Student: The target is an ImmA/IrrE family metallo-endopeptidase from Leptospira.

Target sequence: MRGRKNPEAIAENLLREFPSLQKLPIAVEKIIEKKGIDLHITELPSDISGILNVENKQYSIFVQESHHEHRQRFTMAHELGHFLIHHPETTHIDRKSYFRSPLSSTALDREEIEANRFAAAILMPKEMVEQEVKKFIETYGDDIIDTEEDNNPLITSLATKFKVSPAAMMLRLQNLEILDGF

Starting minibinder: MSKNSKIKEFFRENADKLIKENIDKKSPDEVGDMILAKYVKENPEDDQEFIWLSRDLVHKKMKKLYKEYKKKQ

Predicted complex (target, then binder):
Amino acid sequence: MRGRKNPEAIAENLLREFPSLQKLPIAVEKIIEKKGIDLHITELPSDISGILNVENKQYSIFVQESHHEHRQRFTMAHELGHFLIHHPETTHIDRKSYFRSPLSSTALDREEIEANRFAAAILMPKEMVEQEVKKFIETYGDDIIDTEEDNNPLITSLATKFKVSPAAMMLRLQNLEILDGF
Amino acid sequence: MSKNSKIKEFFRENADKLIKENIDKKSPDEVGDMILAKYVKENPEDDQEFIWLSRDLVHKKMKKLYKEYKKKQ
């Protein structure tokens, strides 16, 4: 029951399932492999970031090869989130232009939020983030953690260690209430 | 201006008005999405991934603002 409908808890449970993968950076590609999902980094139409393909109960993840490695890792985690949380029966395509339509609170929109929560949580696990922030503060002091810029040394250091974009790390730190948000 | 600063400024400029107009009609998540949709419409070249990542933060903040607004009623 725990973690079935909570993306954060689902990510935490997944990492506990694979203890050898609980080190930075999180090897999300190995988790995908262990779930029996085929992973392809390949050329896709320019407006597509990723695809979770479903064919005869076989899942494949396709990721846009022209994207930066850290963005590719987030796309991998996002599609894995759909697999674990939503169990889609039809192929899912993440298009760049999706947000150009009016946003809505439909079930499809909620699934995208949940997949992003899962992706952030699996790539940037709360306990590991908190530990690395503590180490950083012990080394450099806390007077620089209130800046909101992407080139903040805390953000840059953690983004490098977790192999995520600075923007993703900044938003994670804000969601965890380590940095001030809105 | 960084993308995070642009969204924060945009949120500050639009949130109070949209809350007042929609508090009895829409959830805080729905109003948060209205702000983001307006941002995307006015900033079509901004990276869609960053906007999606910010949705959870916007939803959390909007829930807080709804509680504050309801206390004033």

Tutor: Every structure and binding outcome here is a computed prediction, not a measurement.

Student: What do lysine in place of binder Trp52 and asparagine in place of Leu53 do to engagement?

Tutor: Predicted engagement weakens. Trp52 rests against target His78, Tyr98, Phe99 and Glu112, and Leu53 against target Phe74, Ala168 and Leu171. With both helix 3 positions polar, the binder has no reliable placement, plausibly because hydrophobic packing is lost.

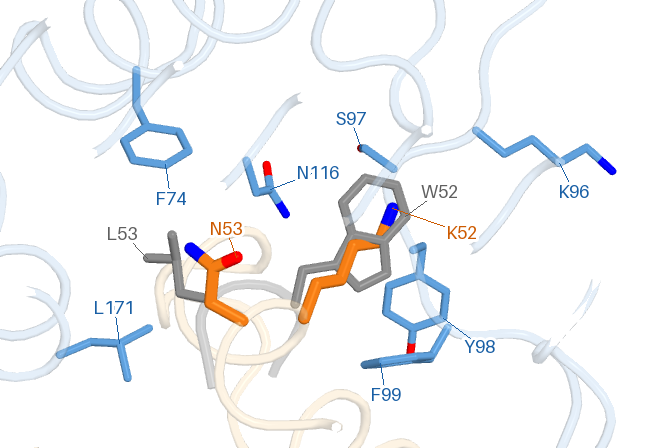
Lysine in place of Trp52 and asparagine in place of Leu53, old side chains gray and new orange, with target Phe74, Phe99 and Leu171 in blue. Here and below, any dashes link polar atoms that lie close in one sampled model; the text counts only contacts that most of the models share.

Student: With tyrosine in place of Lys8, phenylalanine in place of Gln48 and serine in place of Lys60, is the binder stronger or weaker?

Tutor: Weaker, as modelled, with no dependable bound structure. The original residues hydrogen-bond to the target backbone at Gly181, Tyr98 and Asn175 respectively, and Lys8 pairs with target Glu148. No single substitution can take the blame.

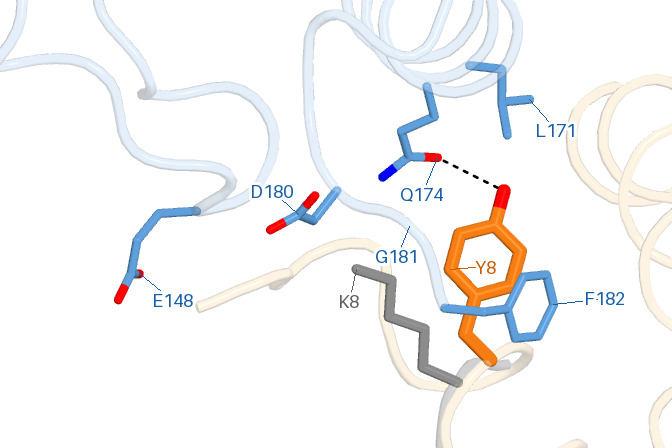
Tyrosine in place of Lys8, with target Glu148, Gly181 and Phe182.

Student: With just leucine in place of Gln48, do we lose affinity?

Tutor: Yes, predicted affinity falls, and placement is again uncertain. Leucine's side chain cannot make glutamine's hydrogen bond to the target Tyr98 backbone, which may explain the loss.

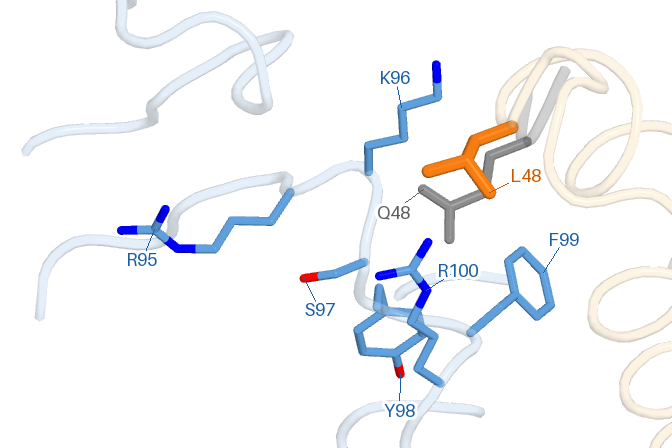
Leucine in place of Gln48, with target Tyr98 and Phe99.

Student: Alanine in place of Ser54 would impair recognition. True?

Tutor: Not true; computed recognition improves. Serine only grazes target Leu171, whereas alanine packs against it. A small, nonpolar, helix-favoring residue probably suits this hydrophobic spot. This variant replaces the starting design as the incumbent, our best so far.

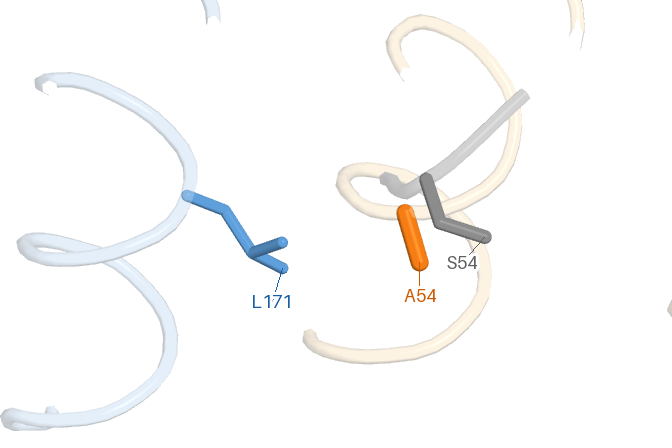
Alanine in place of Ser54, with target Leu171.

Student: Pick the word for binding with serine in place of Ala37: stronger or weaker?

Tutor: Neither; the predictions are about equal, so the incumbent stays. Alanine's contact from helix 2 to target Phe99 disappears, apparently at little cost.

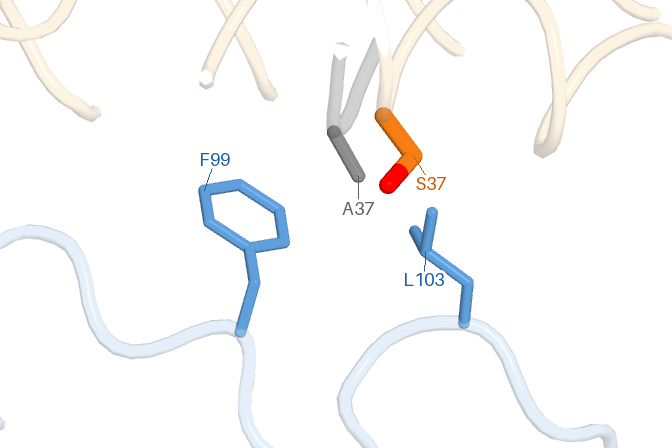
Serine in place of Ala37, with target Phe99 and Leu103.

Student: Would a variant with valine in place of Arg12 and threonine in place of Trp52 outcompete the incumbent?

Tutor: Plausibly not; they are modelled as evenly matched. Neither residue at 12 makes a lasting contact. Threonine keeps target Asn116 but loses Phe74 and His78, while binder Arg55 gains target Phe99. The large ring seems replaceable here.

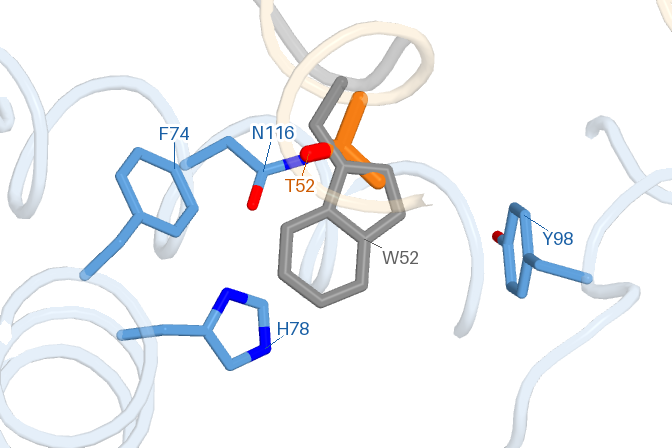
Threonine in place of Trp52, with target Phe74, His78 and Asn116.

Student: How does engagement respond to histidine in place of Ser2 and tryptophan in place of Phe11?

Tutor: It is expected to weaken. Position 2 loosens its contact with target Asp150, and binder Lys60 loses its hydrogen bond to target Asn175. Either ring at 11 meets target Phe182. This round cannot separate the two substitutions.

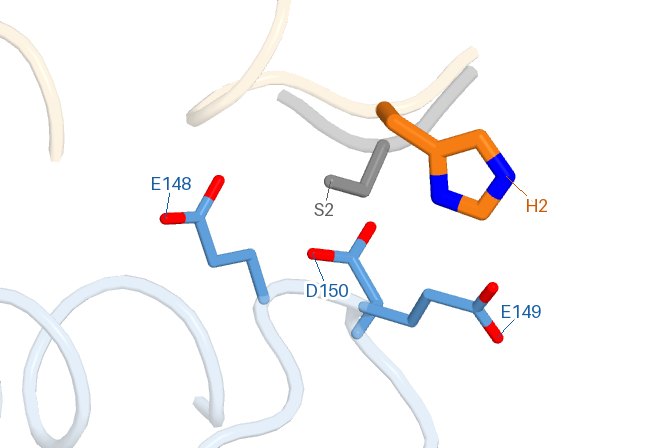
Histidine in place of Ser2, with target Glu149 and Asp150.

Student: Would you call the binder stronger or weaker with valine in place of Leu57?

Tutor: Neither; predicted binding is comparable, and leucine stays. Valine keeps target Gln174 and Phe182 and trades Asn175 for Leu171, so the shorter hydrophobic side chain seems sufficient.

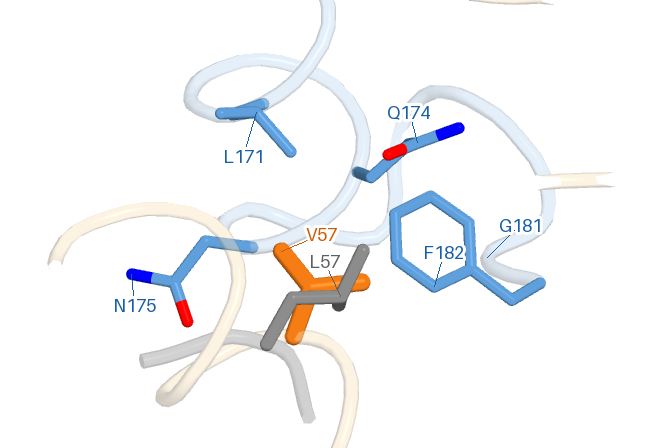
Valine in place of Leu57, with target Leu171, Gln174 and Phe182.

Student: Do we lose affinity with lysine in place of Val58 and tyrosine in place of Lys60?

Tutor: Yes, computed affinity falls steeply, and no convincing complex emerges. Val58 lies against target Phe182, and Lys60 bonds to the target Asn175 backbone. Putting charge into a nonpolar contact, removing that bond, or both could be responsible.

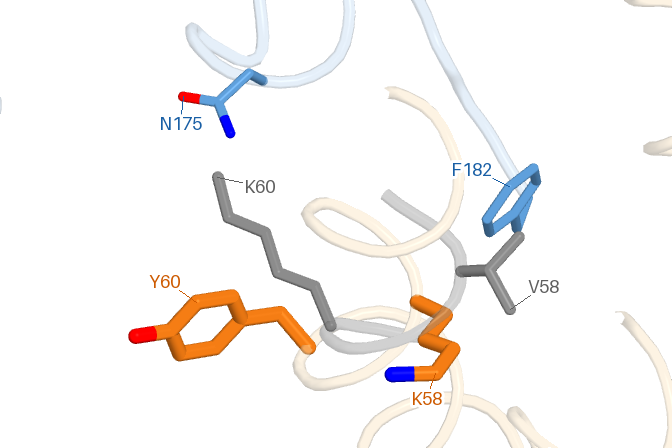
Lysine in place of Val58 and tyrosine in place of Lys60, with target Asn175 and Phe182.

Student: True or false: glutamate in place of Gln48 and phenylalanine in place of Val58 would impair recognition.

Tutor: False; modelled recognition holds steady, and the incumbent remains. Gln48, which in the incumbent bonds to the target Lys96 backbone, gives way to a glutamate bonding with target Ser49 and Arg71. Phe58 still meets target Phe182, but binder Ala54 loses target Leu171. Gains and losses may cancel.

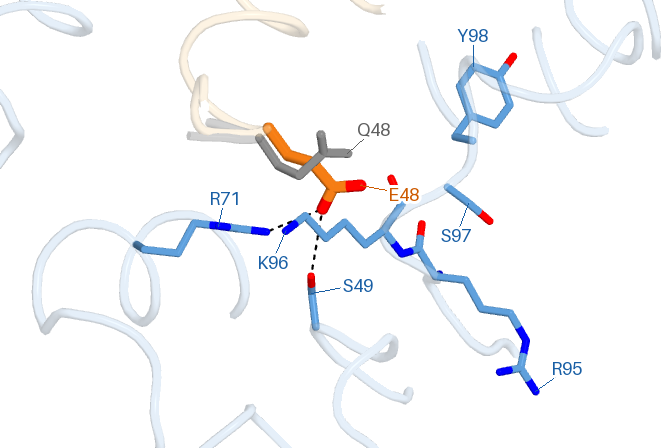
Glutamate in place of Gln48, with target Ser49, Arg71 and Lys96.

Student: Arginine in place of Lys8, valine in place of Leu57 and alanine in place of Val58: stronger or weaker?

Tutor: Stronger, by prediction, and all three carry forward. Each still touches target Phe182, now joined by binder Ala54, and Val57 adds target Leu171 and Gly181. Smaller side chains may let helix 3 settle closer, although valine alone made no clear difference.

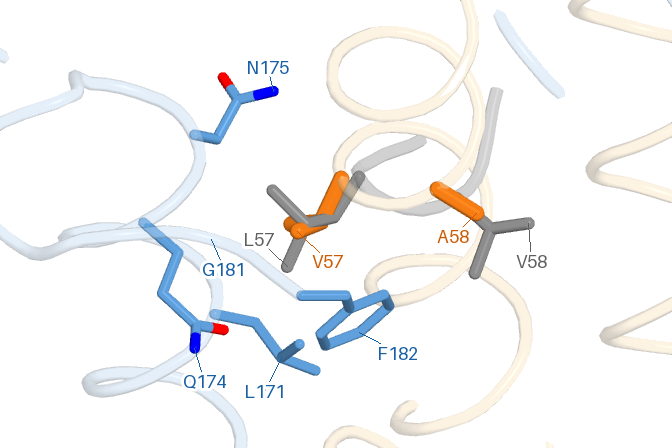
Valine in place of Leu57 and alanine in place of Val58, with target Leu171, Gly181 and Phe182.

Student: Would the variant with phenylalanine in place of Leu53 outcompete this incumbent?

Tutor: No, it is predicted to lose badly. The ring keeps target Phe74 and Leu171, drops Ala168 and reaches Ala120 and Met124. Those contacts alone don't explain the loss; the ring may be too bulky for this pocket.

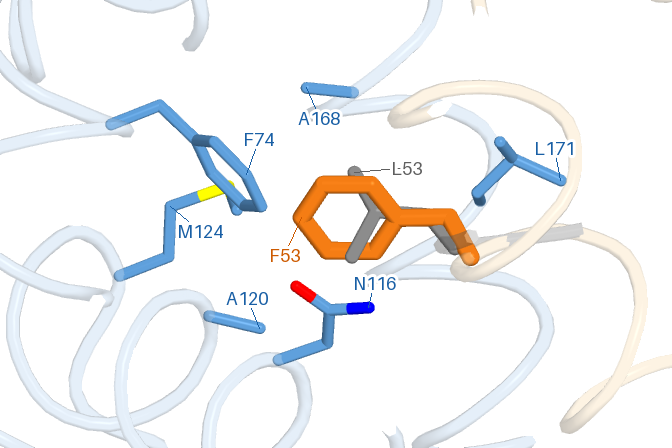
Phenylalanine in place of Leu53, with target Phe74, Ala120 and Met124.

Student: What happens to engagement with lysine in place of Ser5 and glycine in place of Lys61?

Tutor: Predicted engagement is far stronger, giving a new incumbent. Ser5 has no stable contact, while lysine brushes target Glu148 and Glu149, suggesting charge attraction. Glycine gives up target Phe182, and binder Asn4 gains a hydrogen bond to the target Ala167 backbone. These modest changes don't fully explain so large a gain.

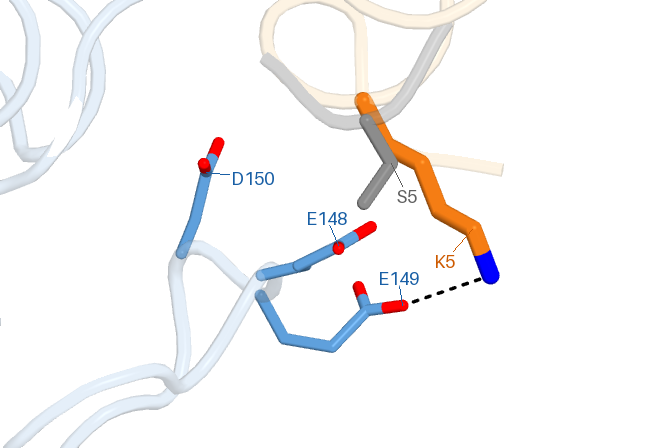
Lysine in place of Ser5, with target Glu148, Glu149 and Asp150.

Student: Does asparagine in place of Lys5 make a stronger or weaker binder?

Tutor: Weaker, as computed. Asparagine only skims target Glu149 and Met170, binder Asn4 loses its bond to target Ala167, and binder Val57 loses some packing. Positive charge near that acidic target loop probably helps.

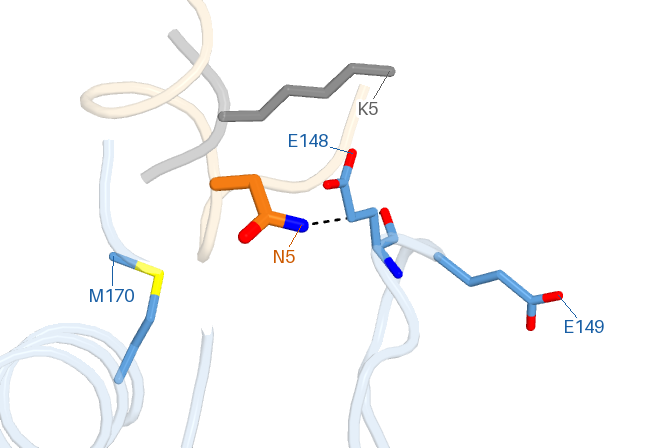
Asparagine in place of Lys5, with target Glu148, Glu149 and Met170.

Student: Do we lose affinity with glutamate in place of Lys5, glycine in place of Glu30 and phenylalanine in place of Leu53?

Tutor: Yes, expected affinity drops sharply. Glu5 finds no steady partner, perhaps repelled by the acidic loop, and binder Arg8 loses a salt bridge to target Glu148. Position 30 stays peripheral. Phe53 again reaches target Ala120 and Met124, and was already very costly alone.

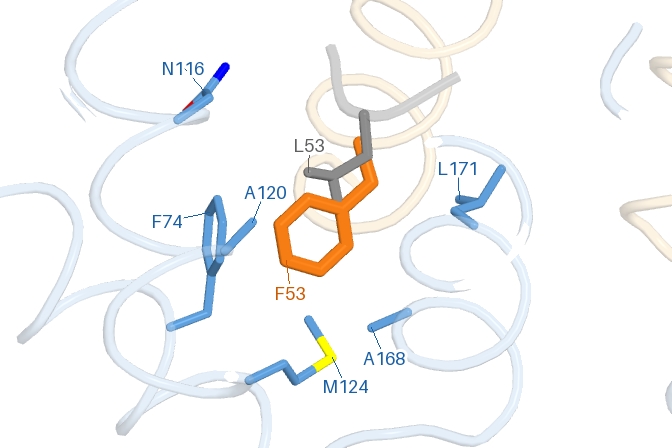
Phenylalanine in place of Leu53, with target Ala120, Met124 and Ala168.

Student: Glutamate in place of Asn4 and glycine in place of Asp33 would impair recognition. True?

Tutor: True; predicted recognition suffers severely, leaving no trustworthy placement. Asn4 contacts target Ala167 and Met170, and Asp33 target Phe99 and Pro102. Glutamate lacks asparagine's hydrogen-bond donor, while glycine removes packing and may loosen helix 2. Either could matter.

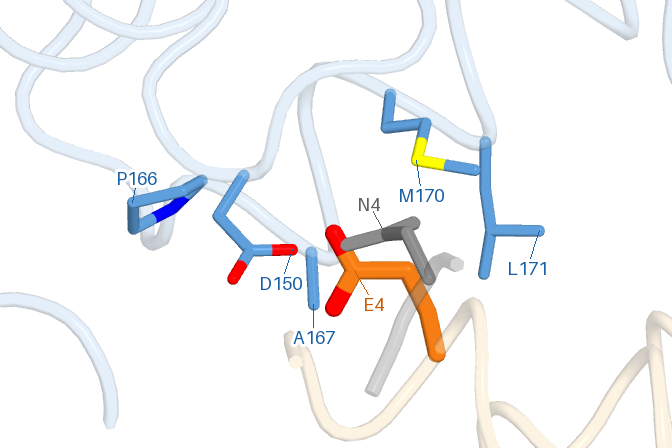
Glutamate in place of Asn4, with target Asp150, Ala167 and Met170.

Student: Which word fits threonine in place of Ala37: stronger or weaker?

Tutor: Neither; modelled binding is about equal, and alanine stays. Like serine, threonine loses the contact with target Phe99 without evident penalty.

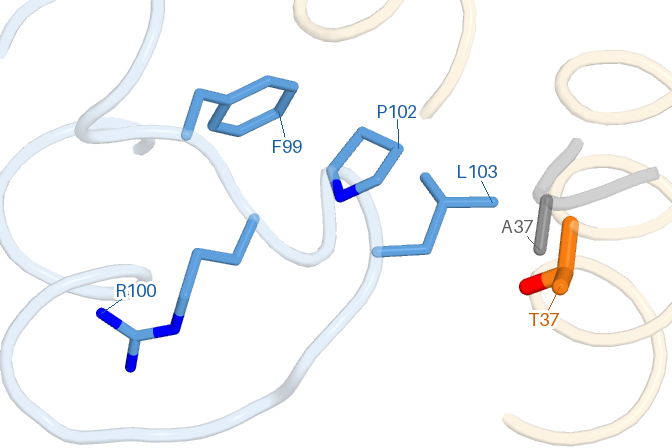
Threonine in place of Ala37, with target Phe99 and Pro102.

Student: Would the variant with alanine in place of Arg8 outcompete the incumbent?

Tutor: Plausibly not; the predictions look even, so arginine stays. Alanine still touches target Phe182 but loses the salt bridge to target Glu148, which therefore seems dispensable.

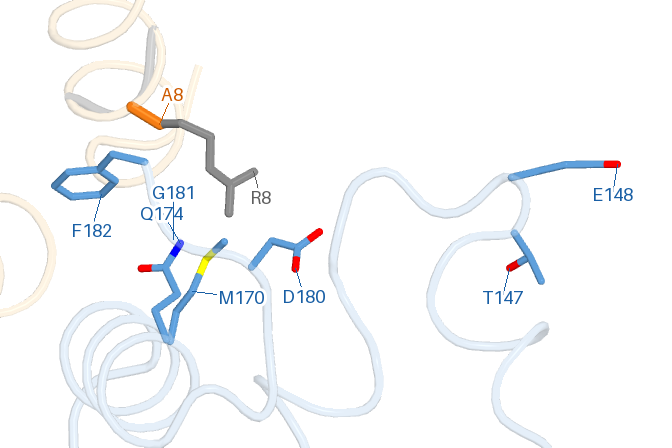
Alanine in place of Arg8, with target Glu148 and Phe182.

Student: Which design is best overall?

Tutor: The incumbent, carrying Lys5, Arg8, Ala54, Val57, Ala58 and Gly61. It is predicted to bind far better than the starting design, with a confidently modelled interface.

Final sequence: MSKNKKIREFFRENADKLIKENIDKKSPDEVGDMILAKYVKENPEDDQEFIWLARDVAHKGMKKLYKEYKKKQ

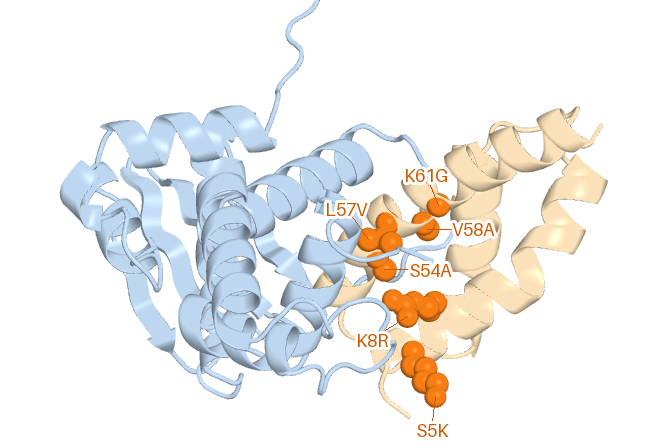
The final complex, target pale blue and binder pale orange, with side chains that differ from the start as orange spheres.

Student: What does this target want from a binder?

Tutor: The predictions favor a compact hydrophobic face on helix 3: leucine at 53 against target Phe74 and Leu171, and alanine at 54 against target Leu171 and Phe182. Small nonpolar residues at 57 and 58 fit around Phe182 too, though their benefit appears only in a combined change. Binder Phe50 and Ile51 add packing but are untested.

Around that face, they favor a hydrogen-bonding side chain at 48 and lysine at 5 near target Glu148 and Glu149, whose large gain comes together with Gly61. Binder Asn4 and Asp33 look worth keeping, on evidence from the pair only. Positions 8, 37 and 52 tolerate some change.

Most clearly, the predictions argue against phenylalanine at 53, leucine at 48 and giving up the positive charge at 5. Combined substitutions also caution against a polar residue at 53, charge at 58 and replacing Lys60.